# Tuning a minibinder against an Oceanospirillales alpha/beta fold hydrolase

The surface this binder covers on its target, an alpha/beta fold hydrolase from Oceanospirillales, is a patchwork. Helices supply greasy leucine, methionine and phenylalanine side chains, while neighboring loops offer aromatic rings, polar groups and exposed backbone. All structures and binding outcomes here come from computed predictions of the interface, and none has been measured.

The target sequence, possibly one domain of the protein: MRLFSSTLILYLSLVLSGCSNLTSLFFYPQKHYLRTPEDINLAYEEVITQAADGTELVSWFLPATVQSEQYDSFSAKNQPPIVLFLHGNAENISTHIGSVYWLPEQGVSVYLLDYRGYGHSQGKAYIPAIFQDVEASLIWLRQRFPKRNIYILGQSIGSAIAATSMAMFKTEYNLSGLILDSSFTGYRDIAQYATASSLFTWIMWPFTWLIPTQWDPKHYIAQISPKPILMFHSEDDGILPYELGRELYLEAKQPKLWQVSEGGHIQTFNSEKYRKILLEFLI

The starting binder, 89 residues long: MDFSYLTREEKDFLMFSAFLLLSYNPDGDDEELDEAYDEFLDGYFILRGDPEAVDRFLEELREKWSGYPEAAAMISLIIEAHEAMFLGR

Predicted structure:
């Protein structure tokens, strides 16, 4: 009875407020770092940038620890690659590094962006503000590495951010390709899926129609061509339904690759098999 | 670290808690409410899986924020939801 009354009050409050930050419901940041790259014997640089609106961002850059002679002999495009890594909706880079920590030993540098509100980054996460954070990272990367190949790798909500960011920024920053691990068509689409399946959250289902759709990856992914796209999705993903990832893939244009993966949500790169597929795409 | 280790109840609780923050701080310009919520998230992710420890943490957090009536009120509703969903109260 009290919980029902509180829910009604919250519903009315959101309607009356104009719901300007409704996409903030997707983000569950944590300020506390669990560990640093130094704790796992990785060299890193703490990168401090400012988004276009002045929001201060604190991210990590992991330089490649191995120089590959193969990068200089086979093509004009065989530069050591950089991965801009866009993580999922919870925690921060100190835990999400678990997906990408292995890349520097393979000759791949990694920029781990902590979005506004995550870790030591200031501000609050919502769409479209996060796209300024991506651009700040790309500015820093191009100032340091004018010629190197930059790929965007996004996992979970980071895949939606990555797809739209790739379309927005591929030309200005000369981006080389996109990798999506566990993706979906749009923010409204996944919110409607998530709220329809639970008694506790079903009352929020009407609110999902207020979620903006103009930045949805389904509206942008076709524009990424001719830059290549690699998409992973597990059929056993309990968070993001395989069908939403597959639907996004079908909207993409060639060159594109679909790789069914194994395991739960965003566990893809725990497996050597999928690590090799990623490396082959980057090199 | 991925989000899939959370149970459905934990995800629903976190979604409800995010809804509470949006209700209390709809424009995102109250830094104190944001700080209180950030402390909640940090503590919750450390302690989840132990509902009694979470409950004690949340009561301590409310005491810490007792001088900010809106933060204390928001935390009180978080406590009520947590107790109802995980402690059978």
């Amino acid at each position: 009875m009290r919980l029902f009354s509180s829910t009604l009050i919250l519903y009315l409050s959101l309607v009356l407020s104009g719901c300007s930050n409704l996409t903030s419901l997707f983000f569950y940041p944590q300020k506390h770092y669990l560990r640093t790259p130094e704790d796992i014997n990785l060299a890193y640089e703490e990168v401090i940038t400012q988004a276009a609106d002045g929001t201060e961002l604190v991210s990590w850059f992991l330089p490649a620890t191995v120089q590959s002679e193969q990068y200089d002999s086979f093509s004009a495009k065989n530069q050591p690659p950089i991965v801009l890594f866009l993580h999922g909706n919870a925690e921060n880079i100190s835990t999400h590094i678990g997906s990408v920590y292995w890349l520097p030993e393979q000759g791949v540098s990694v920029y781990l962006l902590d979005y506004r509100g995550y870790g030591h980054s200031q501000g609050k996460a919502y769409i479209p503000a996060i796209f300024q954070d991506v651009e700040a990272s790309l500015i820093w990367l191009r100032q340091r590495f004018p010629k190197r190949n930059i790929y965007i790798l996004g996992q979970s909500i980071g895949s939606a951010i990555a797809a739209t960011s790739m379309a927005m920024f591929k030309t200005e920053y000369n981006l080389s390709g996109l990798i999506l691990d566990s993706s979906f068509t749009g923010y409204r689409d996944i919110a409607q899926y998530a709220t329809a399946s639970s008694l506790f959250t079903w009352i929020m289902w009407p609110f999902t129609w207020l979620i903006p759709t103009q930045w949805d990856p389904k509206h942008y992914i076709a524009q990424i061509s001719p830059k290549p796209i690699l998409m992973f999705h597990s059929e056993d993903d309990g968070i993001l339904p395989y069908e939403l990832g597959r639907e996004l893939y079908l909207e993409a244009k060639q060159p594109k690759l679909w790789q069914v993966s194994e395991g739960g949500h965003i566990q893809t790169f725990n497996s050597e098999k999928y690590r090799k597929i990623l490396l082959e795409f980057l090199i | 670290m991925d989000f899939s280790y959370l149970t459905r109840e934990e995800k629903d609780f976190l979604m409800f808690s995010a809804f509470l923050l949006l209700s209390y701080n709809p424009d995102g310009d109250d830094e104190e409410l944001d700080e209180a919520y950030d402390e909640f998230l940090d503590g919750y992710f450390i302690l989840r899986g132990d509902p009694e420890a979470v409950d004690r943490f949340l009561e301590e957090l409310r005491e810490k924020w007792s001088g900010y009536p809106e933060a204390a009120a928001m935390i009180s509703l978080i406590i009520e939801a947590h107790e109802a969903m995980f402690l059978g109260r």

At the outset, the binder's N-terminal loop lies against the target near A90 and I266. Its helix 1 covers target L25, Y28 and M204, helix 2 follows target Y28 to H32 and reaches K124, and helix 4 touches target F200. Each variant is built on the running best, initially the starting design.

1. What does D12→Q/L41→I do? Predicted binding is weaker, so the starting design stays. In helix 1, binder D12 hydrogen-bonds to target S198 and rests against F200 and T201, while binder L41 in helix 2 covers target Y28 and P29. Glutamine is longer than aspartate and uncharged, and isoleucine branches closer to the backbone than leucine, so either could spoil a close fit. The variant cannot be placed reliably on the target, which leaves its contacts unknown.

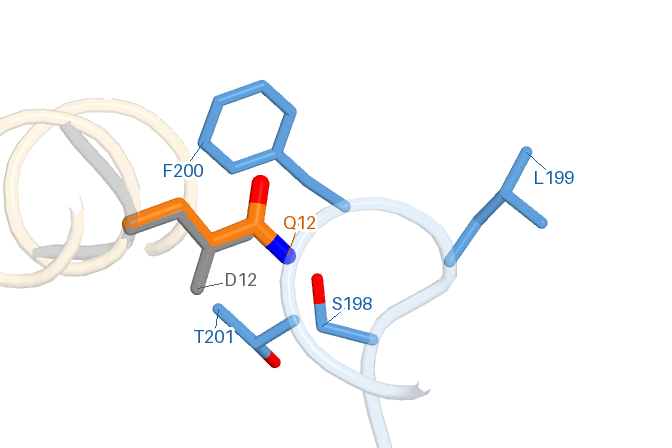
D12→Q laid onto the earlier design's pose, with the old side chain gray, the new one orange, and target S198, L199, F200 and T201 blue. Throughout, dashed lines are the polar contacts of just the one model drawn; the description keeps to bonds found in a majority of the models.

2. How does M15→L/A18→K fare in helix 1? It ranks better and becomes the running best. Binder K18 keeps alanine's contacts with target L25 and Y28, adds S24, and hydrogen-bonds to the backbone of target F27. Lysine plausibly suits this spot because its hydrocarbon stem can lie along nonpolar groups while its amine reaches a carbonyl. Binder L15 retains target T201 and adds M204, so either substitution could contribute.

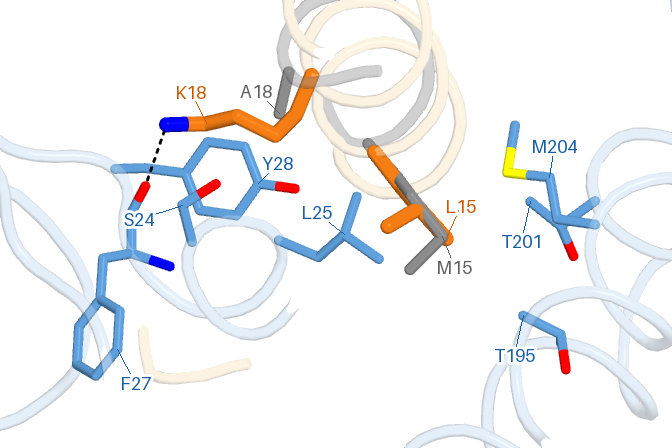
M15→L/A18→K among target S24, L25, F27, Y28, T201 and M204.

3. Is D2→L/L41→K favorable? The pair is computed to be unfavorable and is dropped. In the running best, D2 of the binder's N-terminal loop hydrogen-bonds to target N89, S156 and H265. Leucine's side chain cannot do this, and it sits against target E91 and T95 instead. Binder K41 keeps target Y28 and bonds to the P29 backbone, but nearby binder D38 and D42 lose their polar links to target K31. Losses at either site may be responsible.

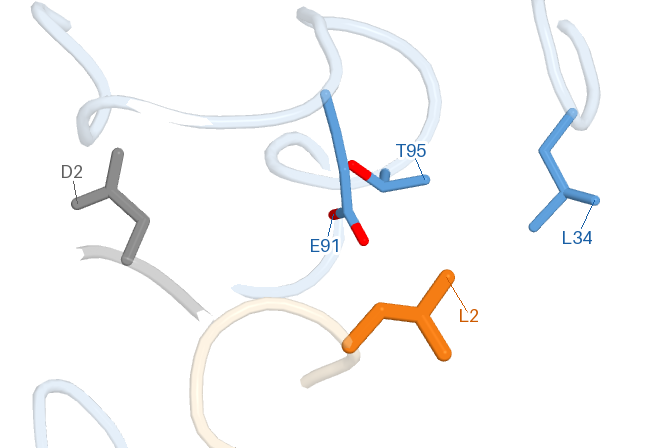
D2→L near target L34, E91 and T95, with the old binder laid onto the new pose.

4. What follows from F3→V/S4→F in the N-terminal loop? Predicted affinity increases greatly, and both substitutions are carried forward. The binder shifts its pose. Where F3 lay on target Y28 and A90, V3 nestles against G98, S99 and I266, with its backbone hydrogen-bonded to Q267. Binder F4 meets target T95, and binder M1 gains target I40, G98 and Y101. This new seating seems to outweigh hydrogen bonds lost by binder D2 and Y5, though neither substitution is tested alone.

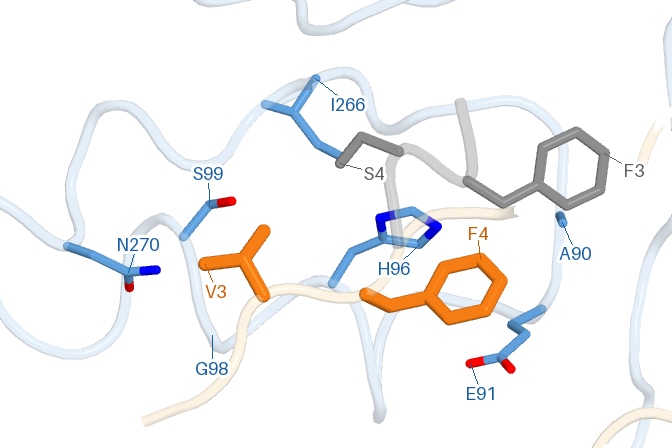
F3→V/S4→F near target A90, E91, G98, S99 and I266, with the old binder laid onto the new pose.

5. Where does V3→F/A84→R rank? Far worse, and the running best stands. Binder F3 lies against target Y28, N89 and A90, away from valine's site, and binder M1 loses target I40 and Y101. In helix 4, R84 reaches target L3, where alanine had no stable partner. The disturbed N-terminal loop is a plausible cause, although the arginine may share the blame.

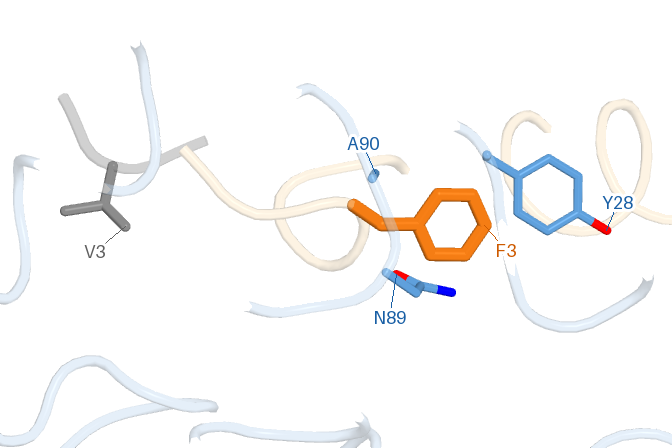
V3→F beside target Y28, N89 and A90, with the old binder laid onto the new pose.

6. How does the interface respond to R8→F/D34→N? Predicted affinity decreases, and neither substitution is kept. Binder R8 in helix 1 hydrogen-bonds to target S197 and the G238 backbone, whereas phenylalanine merely leans on S197. In helix 2, D34 forms a salt bridge with target K124, which neutral N34 only grazes. Both substitutions remove polar pairings, probably at a cost that a new bond from binder D12 to target T201 cannot repay.

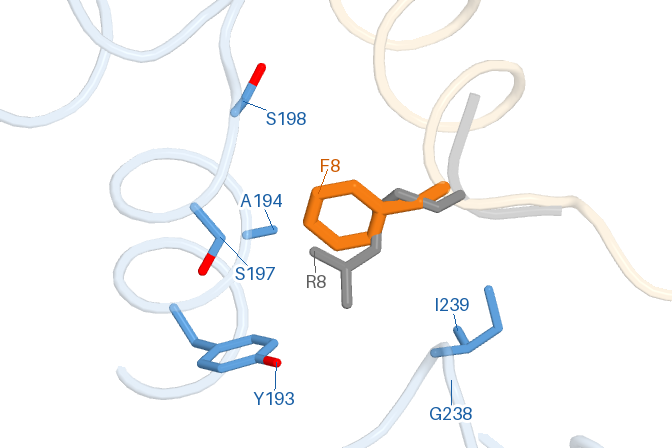
R8→F with target A194, S197, S198, G238 and I239.

7. What about L15→I/K18→S? This variant ranks worse and is set aside. Binder K18 hydrogen-bonds to the backbone of target S24 and F27 while lying along L25 and Y28. The much shorter serine loses those bonds and scarcely reaches either side chain. Binder I15 keeps target T201 but gives up L25. The result fits a useful role for lysine's reach, without isolating it.

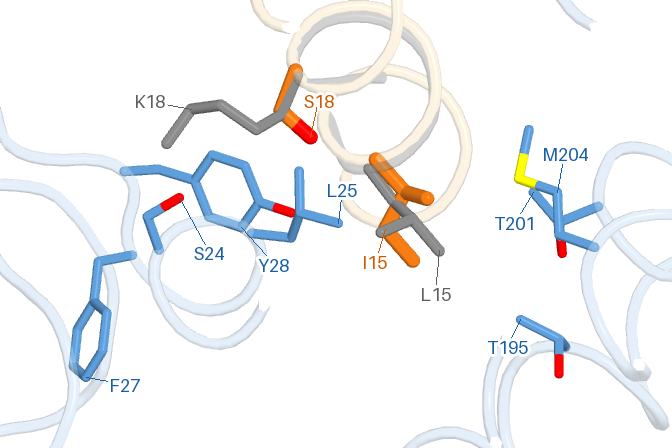
L15→I/K18→S among target S24, L25, F27, Y28 and T201.

8. Does L15→M/Y24→R alter predicted binding? Predicted binding is stronger, making this the running best. The restored binder M15 touches target T201 but lacks leucine's contact with L25. Further along helix 1, Y24 rested on target L10, while R24 finds no lasting partner. Contacts are only lost, so they do not explain the gain.

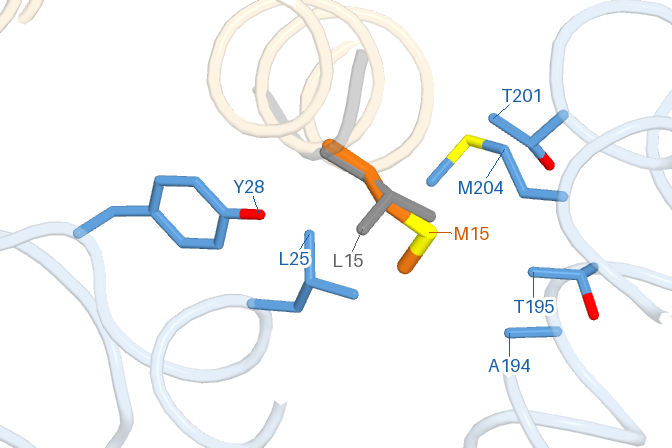
L15→M surrounded by target L25, Y28, T201 and M204.

9. What comes of V3→F/S23→V? The combination is computed to be unfavorable and is discarded. Binder F3 still touches target G98, but lacks valine's contact with I266 and backbone bond to Q267. Nearby, binder Y5 loses target I239 and H265. Position 23 in helix 1 meets target L10 as either serine or valine, so the loop looks the likelier source of trouble.

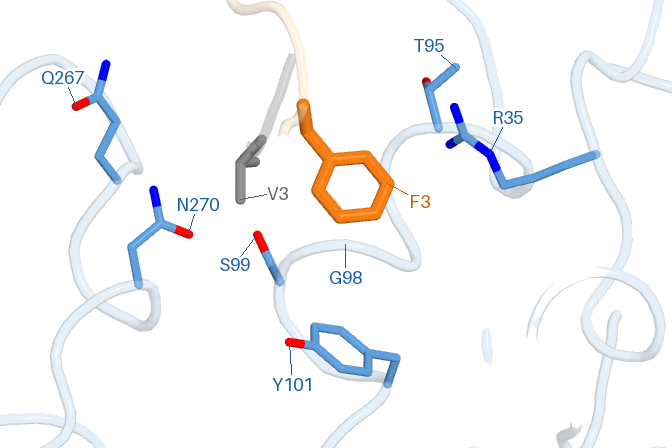
V3→F near target G98, S99, Y101, Q267 and N270.

10. How does Y5→E/F19→Y compare with the running best? It ranks worse and goes no further. Binder Y5 spreads its ring over target I239, H265 and I266. Glutamate trades that for a hydrogen bond to target Q267, and binder V3 loses its own bond there. In helix 1, F19 contacts target L10, L14, M204 and F207, while tyrosine retains only M204. A hydroxyl may be unwelcome in so oily a patch, but either substitution could account for the decline.

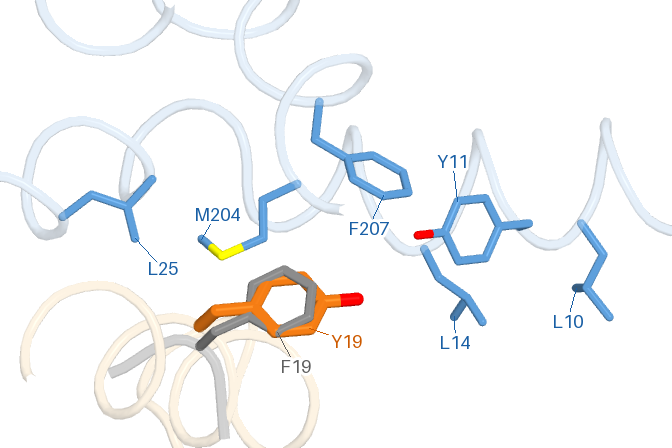
F19→Y among target L10, L14, L25, M204 and F207.

11. What is the effect of V3→F/D34→E? Predicted binding weakens, leaving the running best in place. Binder F3 touches target S99 and I266, but the G98 contact and the backbone bond to Q267 disappear. Binder E34 remains against target K124 without the salt bridge, a reminder that keeping a charge need not preserve its pairing. Both losses may matter.

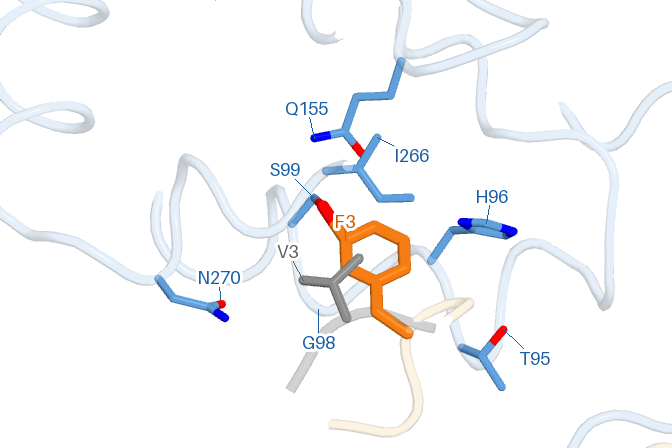
V3→F with target G98, S99, I266 and N270.

12. And V3→F/M85→F? Predicted affinity decreases sharply, so the variant is rejected. The pose shifts, with binder F3 moving to target Y28 and N89 and binder M1 letting go of target I40 and Y101. In helix 4, F85 keeps target F200 and adds L3. The resemblance to variant 5 suggests that displacing the N-terminal loop is costly.

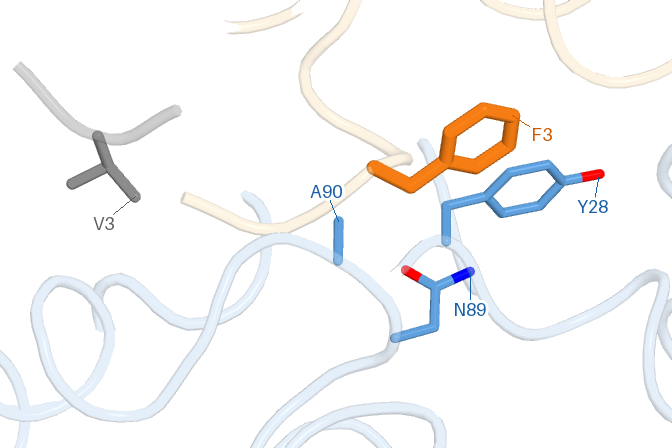
V3→F beside target Y28, N89 and A90, with the old binder laid onto the new pose.

13. What happens with F4→Q/K11→E? The pair is computed to be favorable and gives a new running best. In helix 1, K11 only brushed target I239, whereas E11 sits against it and hydrogen-bonds to target N89. Binder Q4 gives up phenylalanine's contacts with target A90 and E91 and hardly meets I266. Yet its neighbors gain: the backbones of binder M1 and V3 bond to target Y101 and N270, respectively. The benefit may come from glutamate, a better-seated loop, or both.

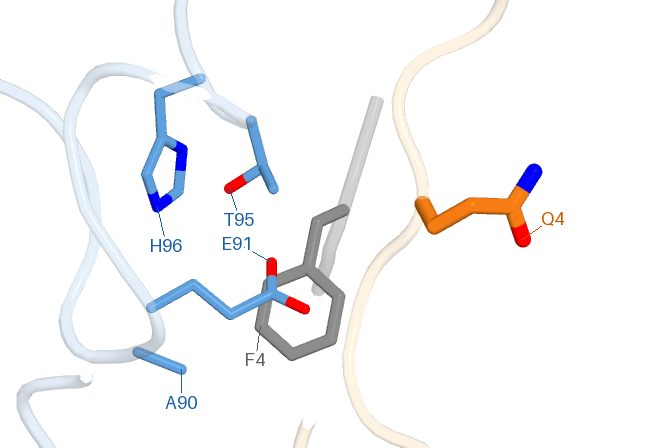
F4→Q near target A90, E91, T95 and H96.

14. How does D2→L/M85→V rank? About the same, so the running best is retained. Binder D2 rests against target N270, which leucine only skims, and binder V85 touches target F200 as methionine did. D2 no longer has the hydrogen bonds it held going into variant 3, which may explain why leucine is tolerated here.

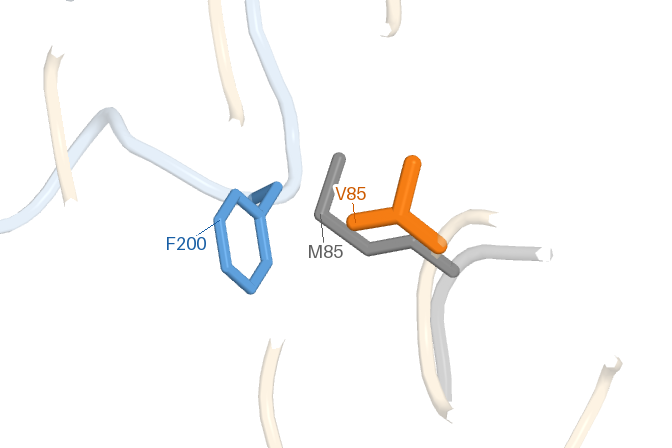
M85→V beside target F200.

The overall best is variant 13, which ranks far better than the start and has a confidently predicted interface. It carries F3→V/S4→Q/K11→E/A18→K/Y24→R, with position 15 back at methionine.

Its sequence: MDVQYLTREEEDFLMFSKFLLLSRNPDGDDEELDEAYDEFLDGYFILRGDPEAVDRFLEELREKWSGYPEAAAMISLIIEAHEAMFLGR

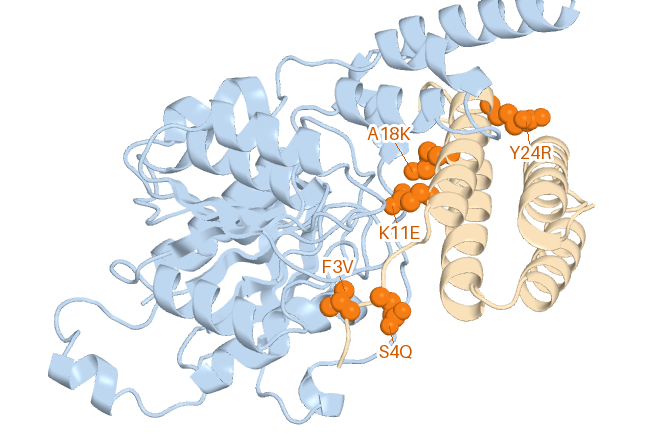
The final complex, with the target pale blue, the binder pale orange and the side chains that differ from the start as orange spheres.

What does this target want from a binder? Substitutions came in pairs, so individual preferences are inferences. The predictions most clearly favor a compact valine at binder position 3, against target G98, S99 and I266, with its backbone bonded to Q267 and N270. Flanking it, binder M1 supplies a hydrophobic chain for target I40 and Y101, and binder Y5 a ring for target I239 and H265. Position 4 need not be aromatic.

Along the binder's helices, the predictions favor a long hydrogen-bond donor at 18 for the target's S24 and F27 backbone, and a nonpolar ring at 19 for target L10, M204 and F207. They also favor polar R8, E11 and D12 facing target S197, N89 and S198, respectively, aspartate at 34 near target K124, and leucine at 41 on target Y28 and P29. Binder position 15 appears to accept methionine or leucine, and 85 methionine or valine. The predictions discourage stripping away these polar pairings and, most consistently, returning phenylalanine to position 3, which ranks worse with every partner tried.